# Mutating an antibody against a charged helical surface

A protein surface rich in glutamate, lysine and glutamine poses an awkward chemical problem. These side chains are comfortable in water, so a binder must repay the cost of covering them by pairing charges, supplying hydrogen bonds or resting against their hydrocarbon stems. The target here, a transcriptional regulator from Campylobacterales (possibly one domain of it), presented such a surface, mostly on helices.

Target sequence: MQYLDCSKTQNIVKSTCQELGITQKELAEQLDVPQSTVSGWAKGDIPKMTKLALELMLENKSLKHKLQIFKEAHKIASEL

Starting antibody Fv: VH: EVQLVESGGGLVQPGGSLRLSCAASGFSISKADLHWVRQAPGKGLEWVAYISDGSIVTYYADSVKGRFTISADTSKNTAYLQMNSLRAEDTAVYYCAREFLLIFSSVLRYWGQGTLVTVSS VL: DIQMTQSPSSLSASVGDRVTITCRASQSIDNLLAWYQQKPGKAPKLLIYSASRLQSGVPSRFSGSRSGTDFTLTISSLQPEDFATYYCQQSLSDLWTFGQGTKVEIK

Here is the predicted structure of the unmutated complex.
Amino acid sequence: MQYLDCSKTQNIVKSTCQELGITQKELAEQLDVPQSTVSGWAKGDIPKMTKLALELMLENKSLKHKLQIFKEAHKIASEL
Amino acid sequence: EVQLVESGGGLVQPGGSLRLSCAASGFSISKADLHWVRQAPGKGLEWVAYISDGSIVTYYADSVKGRFTISADTSKNTAYLQMNSLRAEDTAVYYCAREFLLIFSSVLRYWGQGTLVTVSS
Amino acid sequence: DIQMTQSPSSLSASVGDRVTITCRASQSIDNLLAWYQQKPGKAPKLLIYSASRLQSGVPSRFSGSRSGTDFTLTISSLQPEDFATYYCQQSLSDLWTFGQGTKVEIK
Repeated sequence: MQYLDCSKTQNIVKSTCQELGITQKELAEQLDVPQSTVSGWAKGDIPKMTKLALELMLENKSLKHKLQIFKEAHKIASEL
Repeated sequence: EVQLVESGGGLVQPGGSLRLSCAASGFSISKADLHWVRQAPGKGLEWVAYISDGSIVTYYADSVKGRFTISADTSKNTAYLQMNSLRAEDTAVYYCAREFLLIFSSVLRYWGQGTLVTVSS
Repeated sequence: DIQMTQSPSSLSASVGDRVTITCRASQSIDNLLAWYQQKPGKAPKLLIYSASRLQSGVPSRFSGSRSGTDFTLTISSLQPEDFATYYCQQSLSDLWTFGQGTKVEIK
């Protein structure tokens, strides 16, 4: 393992919060779990389904932005 | 702690201009979707403008399109609403609010305290 | 544009009453509807998202439901702190819209 996933600093909770621009408290609120639960996940004890949920949150934000860009491009093209 | 603080409101004459600021703390505006929502005295909420994270896309309500411009300065962690050609009907408390995507539903979770803009001769 | 029509515009109620506020979308918005509470001089506060999901920290006497394009906010037993104005808001379109609001007053 010579890449990112072998790093001791790689943590999906931390990276999700950074990418979404939110705190762990805010993540706890969005997932409707105690803040202490999110803190536990940040230490590396994360259930598989929780990890999948975080990945889907990131994908959802990415898809929202892609749709916004596509709609804007389509609007511009229809005005040519 | 997430905070949004609006400033720059005041009294301005019709046809004038004003720039509102929304200072953010506890998060980076470069990663945030932000909105301006206004409320005329004694009236309901009216959505005004939106800027996406990264400032890639903006949307405006028809009532302000062409007159108002939303922008962001990541170095100051501050969003702006430039208001030109102001009219009496633009008199309102202006709120800055942060969008959150909750389980495929976008909501305004964090709101500032609002700043009053009065457009009057 | 998607119009959100709220009813009633105002109502008077007593502590302990069951209060129901409705919001109708002019077209299908799936469950992309939120409810906000606003007290005088304060910014709005999120209560309900995705039509029926309770925001963290909101009392369980608040609930939301959907039937087609009709959405309902219910307060099962009104408390003194619930006298406020309530707004629905759709987030399906890029141009967000609010209902006109419902003021809940002390009888």

Every structure and every effect on binding described here came from computation, not experiment. Numbering is sequential along each chain. Antibody residues are marked heavy or light, and unmarked residues belong to the target.

## Trial 1: heavy K31→Q

Heavy K31, in CDR-H1, formed a salt bridge with E19 and a backbone hydrogen bond to K61. Changing it to glutamine left predicted affinity about unchanged. The glutamine kept the K61 bond, hydrogen-bonded to the Q18 backbone and lay against G21, which may have offset the lost charge pair.

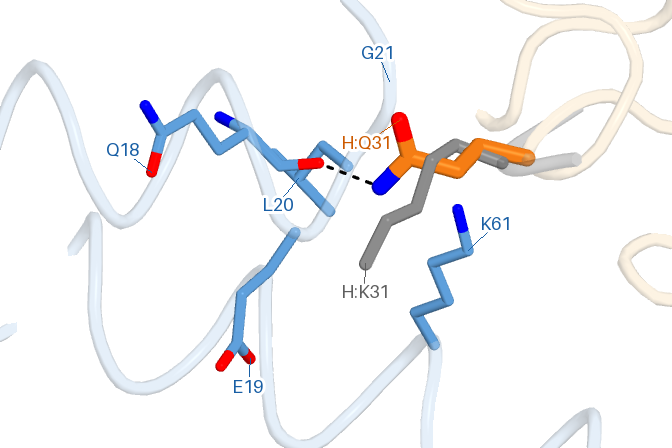
Heavy K31→Q is shown near Q18, E19, G21 and K61, with the old side chain gray, the new one orange and target residues blue. In every panel, a dashed line is a polar contact in that particular model; the discussion ignores those that don't recur across predictions.

## Trial 2: heavy L102→M

Heavy L102, in CDR-H3, rested against Q30. With methionine there, the complex was predicted to be as stable as before. The new side chain met the same glutamine, suggesting that this contact did not require leucine's branched shape.

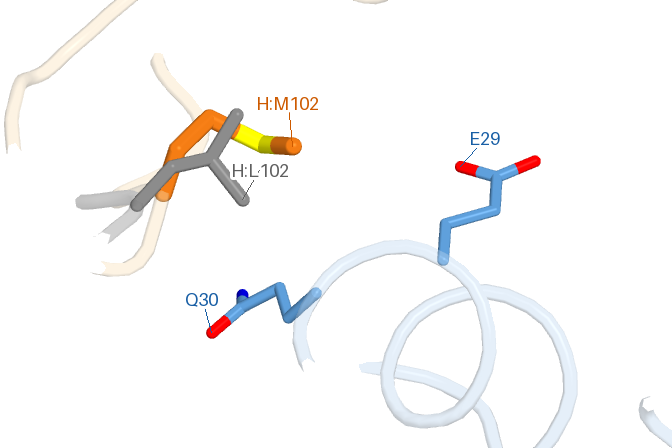
Heavy L102→M is shown beside E29 and Q30.

## Trial 3: heavy V57→I

Heavy V57, in CDR-H2, lay against Q68. The computed binding outlook for isoleucine was neutral. The longer side chain also reached I69 and E72, but this added contact apparently counted for little.

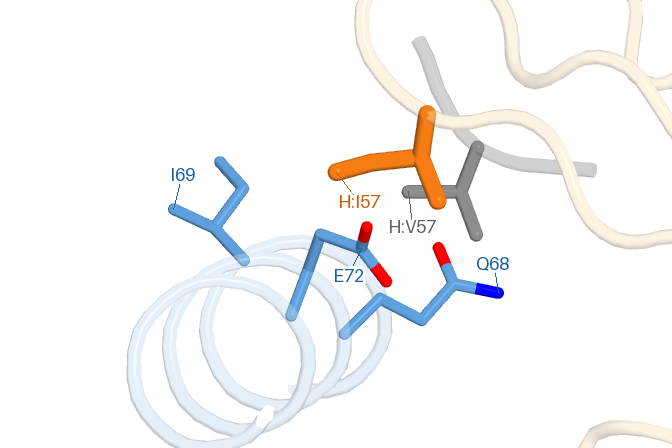
Heavy V57→I is shown with Q68, I69 and E72.

## Trial 4: heavy L101→H + heavy R109→N

In CDR-H3, heavy L101 contacted N60 and heavy R109 formed a salt bridge with E29. Carrying both mutations, the antibody was predicted to bind like the best design so far. The histidine leaned on K64 and made a backbone hydrogen bond to Q30, while the asparagine found no lasting partner and heavy R98 lost its bond to the G21 backbone. Gains and losses may have cancelled.

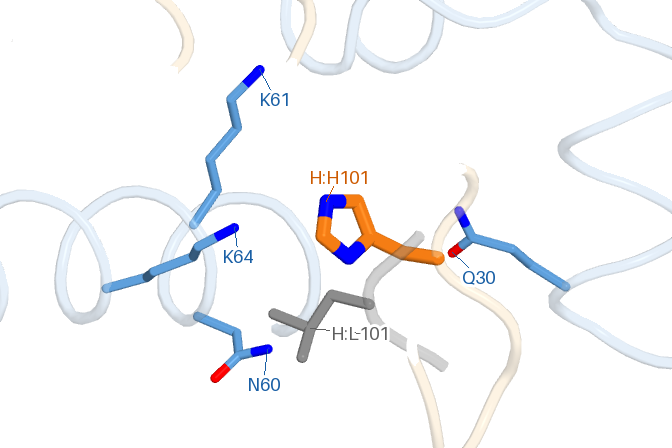
Heavy L101→H is shown among Q30, N60, K61 and K64.

## Trial 5: heavy Y50→K

Heavy Y50, in CDR-H2, lay against Q68 and hydrogen-bonded to it. With lysine in place, modelled binding was weaker. The antibody could not be placed reliably, leaving its new contacts unknown. Losing the ring and its hydroxyl plausibly hurt, as might adding a positive charge near K64.

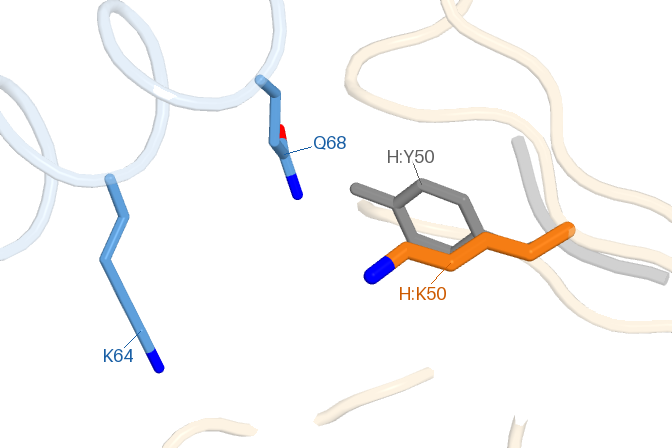
Heavy Y50→K is shown with K64 and Q68.

## Trial 6: heavy F104→G

Heavy F104, in CDR-H3, only grazed N60. Replacing it with glycine kept predicted affinity about the same. Glycine made no persistent contact, so the ring seemed to contribute little in this design.

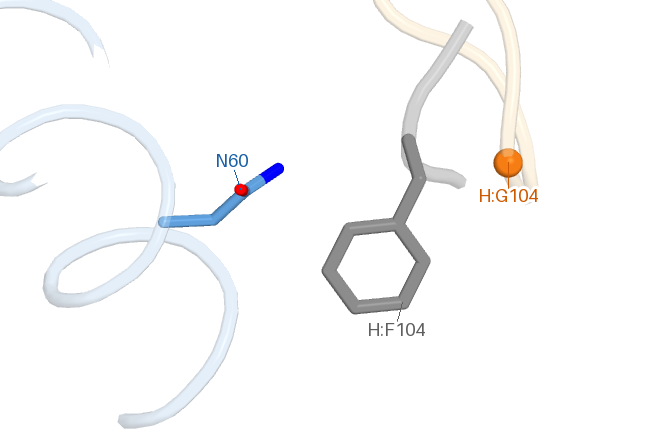
Heavy F104→G is shown near N60.

## Trial 7: heavy L102→F

Heavy L102, which sat against Q30, became phenylalanine. The resulting complex was expected to be about as stable as before. The ring kept the Q30 contact. Elsewhere, heavy I103 gained a backbone hydrogen bond to N60, while heavy K65 approached the similarly charged K75, perhaps offsetting that gain.

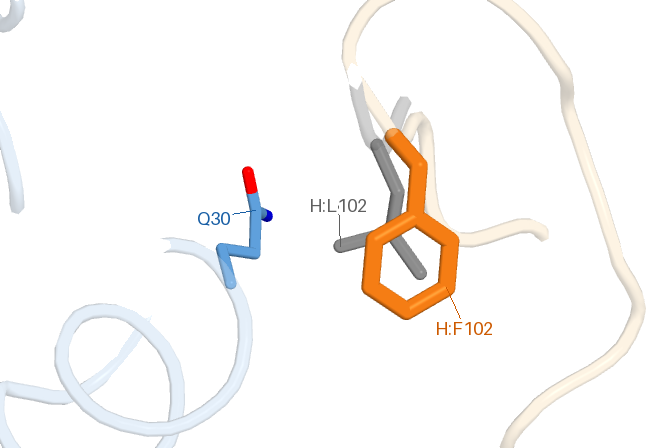
Heavy L102→F is shown beside Q30.

## Trial 8: heavy V57→Y

Still in the starting design, heavy V57 and its contact with Q68 gave way to tyrosine. The computed outlook for binding was positive, and this became the best design so far. Tyrosine stretched across Q68, K71 and E72, and heavy I56 gained contact with H65, although heavy K31 lost its backbone bond to K61. A broad ring probably covered the stems of these long polar side chains better than valine or isoleucine could.

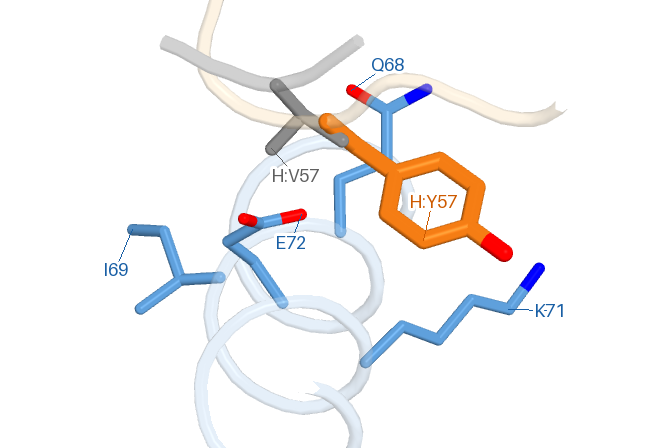
Heavy V57→Y is shown with Q68, I69, K71 and E72.

## Trial 9: heavy I103→V + light Y49→F

With heavy Y57 carried forward, heavy I103 in CDR-H3 touched the target's M57, while the framework residue light Y49 had no lasting target contact. The double mutant was predicted to bind like the best design so far. Neither new residue engaged the target steadily, suggesting that the M57 contact was dispensable.

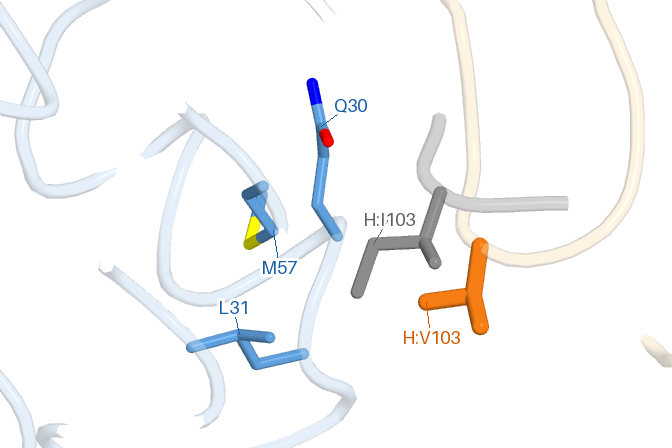
Heavy I103→V is shown near the target's Q30, L31 and M57.

## Trial 10: heavy Y57→G + heavy F100→M

Heavy Y57 covered Q68, K71 and E72, and heavy F100 in CDR-H3 rested on E26 and Q30. With both replaced, predicted binding was weaker. Glycine merely brushed E72, and methionine only skimmed I22, E26 and Q30. New hydrogen bonds from heavy K31 to K61 and heavy Y59 to Q68 apparently could not make up for the lost aromatic surface, though neither ring's share was isolated.

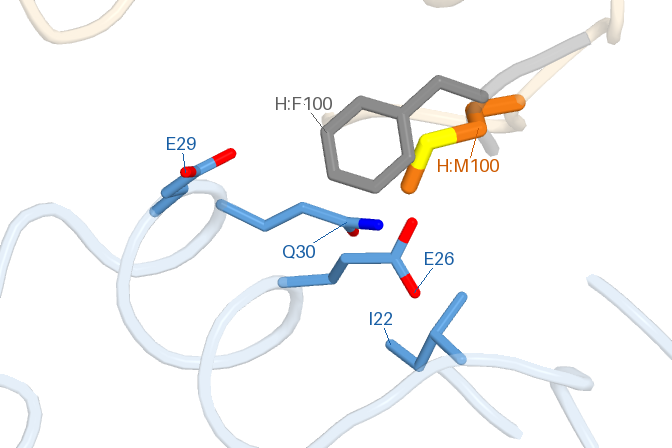
Heavy F100→M is shown with I22, E26, E29 and Q30.

## Trial 11: heavy K31→N + heavy Y57→G

In the best design so far, heavy K31 lay against G21 and heavy Y57 spanned Q68, K71 and E72. Together, the mutations lowered predicted affinity sharply. No dependable bound arrangement emerged. Removing the tyrosine was a likely contributor, but the asparagine may have added a cost of its own.

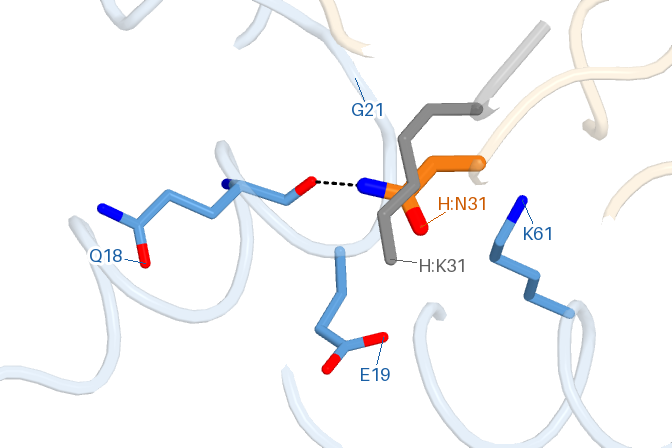
Heavy K31→N is shown near Q18, E19, G21 and K61.

## Trial 12: heavy D53→G + heavy Y57→G

Heavy D53 formed a salt bridge with K61 and touched H65, while heavy Y57 met Q68, K71 and E72 farther along the helix. With glycine at both positions, the complex was predicted to be far less stable. Its geometry was too uncertain to read. CDR-H2 had lost both a charge and a ring, and the glycines may also have loosened the loop.

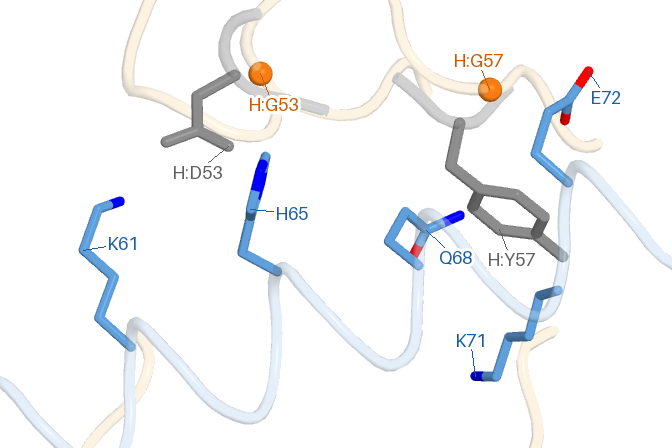
Heavy D53→G + heavy Y57→G are shown with K61, H65, Q68, K71 and E72.

## Trial 13: light R53→Y

Light R53, in CDR-L2, had no regular partner on the target. The predicted binding outlook for tyrosine was neutral. It found no partner either, which probably explains why so large a chemical change mattered so little.

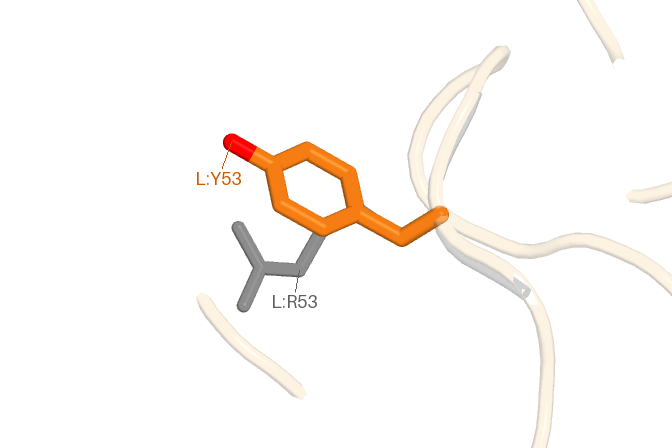
Light R53→Y is shown with the old antibody laid onto the new pose and no target residue close enough to draw.

## Trial 14: heavy K31→L + light Q55→L

Heavy K31 rested on G21, and light Q55 in CDR-L2 just reached E29. Carrying both leucines, the antibody was predicted to bind better, and both were kept alongside heavy Y57.

Heavy L31 retained the G21 contact, and light L55 settled against E29. Elsewhere, light R53 formed a salt bridge with D32, heavy S52 hydrogen-bonded to Q68, and heavy L102 reached E29. Leucine is cheaper to remove from water than lysine or glutamine, which may suit positions facing a glycine or a glutamate's stem. Neither mutation was tested alone, so the credit belongs to the pair.

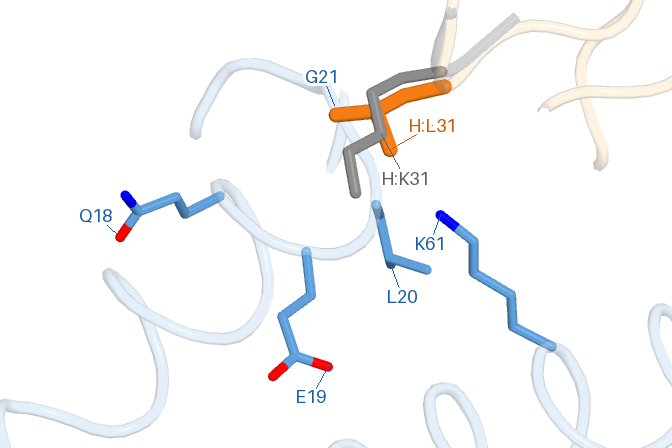
Heavy K31→L is shown with Q18, E19, L20, G21 and K61.

## Trial 15: heavy L102→F

Heavy L102 now touched both E29 and Q30. With phenylalanine in place, modelled binding was about the same as for the best design so far. The ring met the same residues, again suggesting that this position accepted several large hydrophobic shapes.

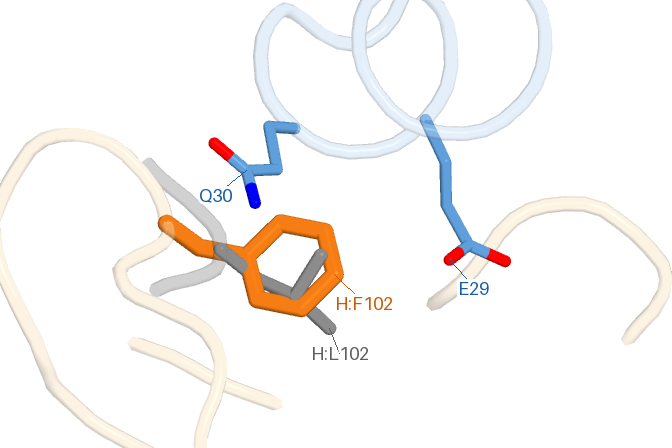
Heavy L102→F is shown beside E29 and Q30.

## Trial 16: light D94→S

Light D94, in CDR-L3, formed a salt bridge with K71. Substituting serine greatly lowered predicted affinity. The complex could not be modelled with confidence, but the likely cause was the missing charge, since serine can hydrogen-bond to lysine but cannot form an ion pair with it.

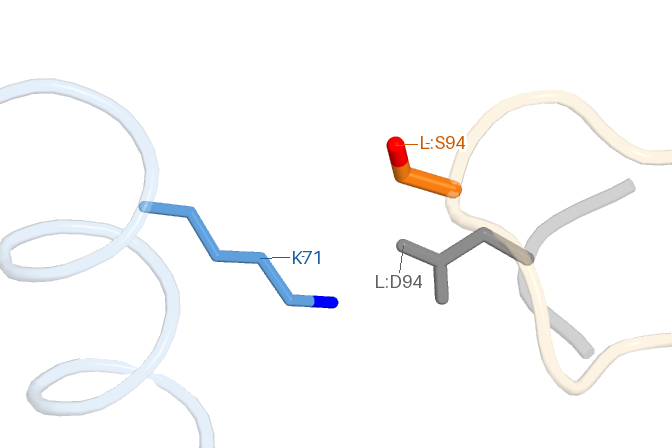
Light D94→S is shown with K71.

## Trial 17: heavy L31→S + heavy Y57→H

Heavy L31 sat against G21, and heavy Y57 covered Q68, K71 and E72. After both mutations, the complex was expected to be much less stable. Serine only brushed L20, G21 and K61, whereas histidine still lay against Q68 and K71 and hydrogen-bonded to E72. Smaller, more polar side chains may have buried less surface, but the contacts did not fully explain so large a loss.

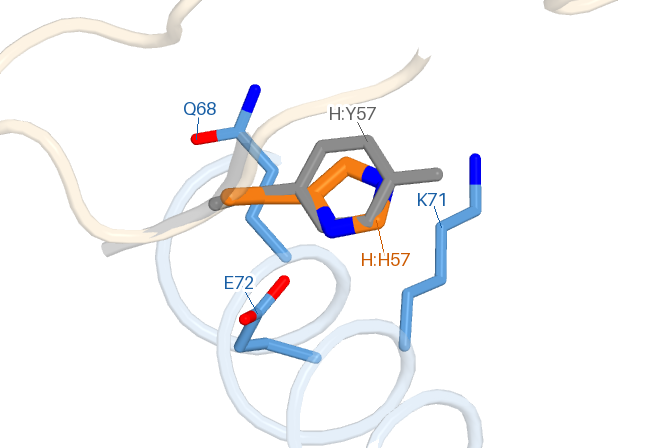
Heavy Y57→H is shown with Q68, K71 and E72.

## Trial 18: heavy L101→N

Heavy L101 by now made only glancing contact with Q30 and N60. The computed binding outlook for asparagine was positive, and the mutation was kept. It touched the same residues just as lightly, so its own contacts did not explain the gain. Heavy F104 did settle against N60, perhaps reflecting a small adjustment of the loop that histidine, tried earlier with another mutation, had not produced.

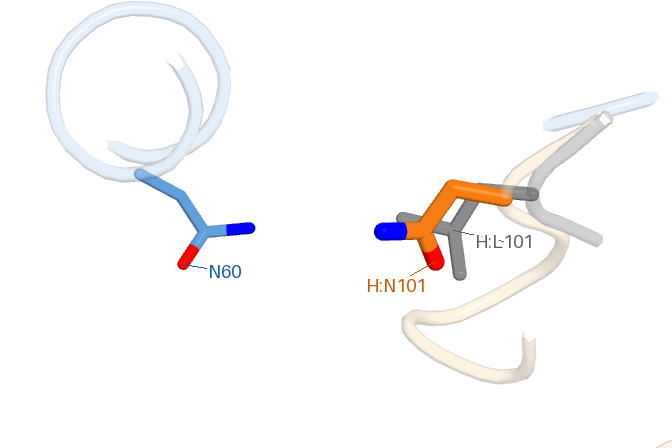
Heavy L101→N is shown near N60.

## Heavy K31→L + heavy V57→Y + heavy L101→N + light Q55→L

The best design overall carried these four mutations. It was predicted to bind far better than the starting antibody, with moderate confidence in the modelled interface.

Final sequence: VH: EVQLVESGGGLVQPGGSLRLSCAASGFSISLADLHWVRQAPGKGLEWVAYISDGSIYTYYADSVKGRFTISADTSKNTAYLQMNSLRAEDTAVYYCAREFNLIFSSVLRYWGQGTLVTVSS VL: DIQMTQSPSSLSASVGDRVTITCRASQSIDNLLAWYQQKPGKAPKLLIYSASRLLSGVPSRFSGSRSGTDFTLTISSLQPEDFATYYCQQSLSDLWTFGQGTKVEIK

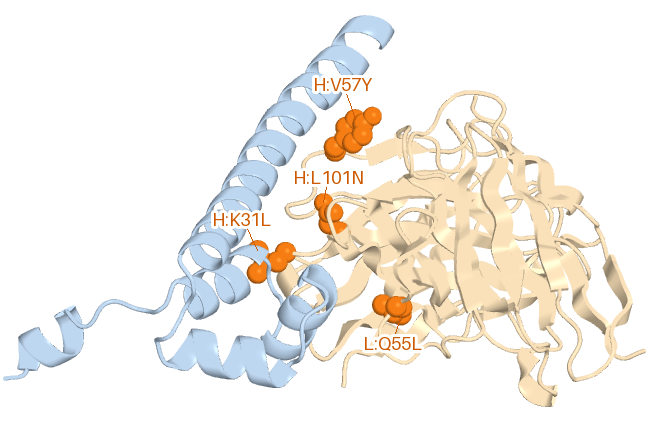
The whole final complex is shown with the target pale blue, the antibody pale orange and the side chains that differ from the start as orange spheres.

## What this target wants from a binder

The predictions favored acidic side chains facing the target's helical lysines: heavy D53 with K61, heavy D33 and heavy E99 with K64, and light D94 with K71. Only the last was tested alone, and its loss was severe. In the opposite pairing, heavy R109 met E29 and light R53 met D32, although heavy R109 had been replaced without net cost in one double mutant.

They also favored aromatic rings over long polar side chains. The clearest cases were heavy Y50 at Q68 and heavy Y57 across Q68, K71 and E72. Heavy F100 covered I22, E26 and Q30, but its contribution was never isolated. Leucines at heavy 31 and light 55 helped as a pair, and asparagine was preferred to leucine at heavy 101. Heavy 102 was more forgiving, accepting leucine, methionine or phenylalanine.

On these predictions, a designer should avoid removing the charge at light 94 or placing lysine at heavy 50. Glycine or histidine at heavy 57 also looked risky, since each fared poorly in every combination tried, alongside changes at heavy 31, heavy 53 or heavy 100.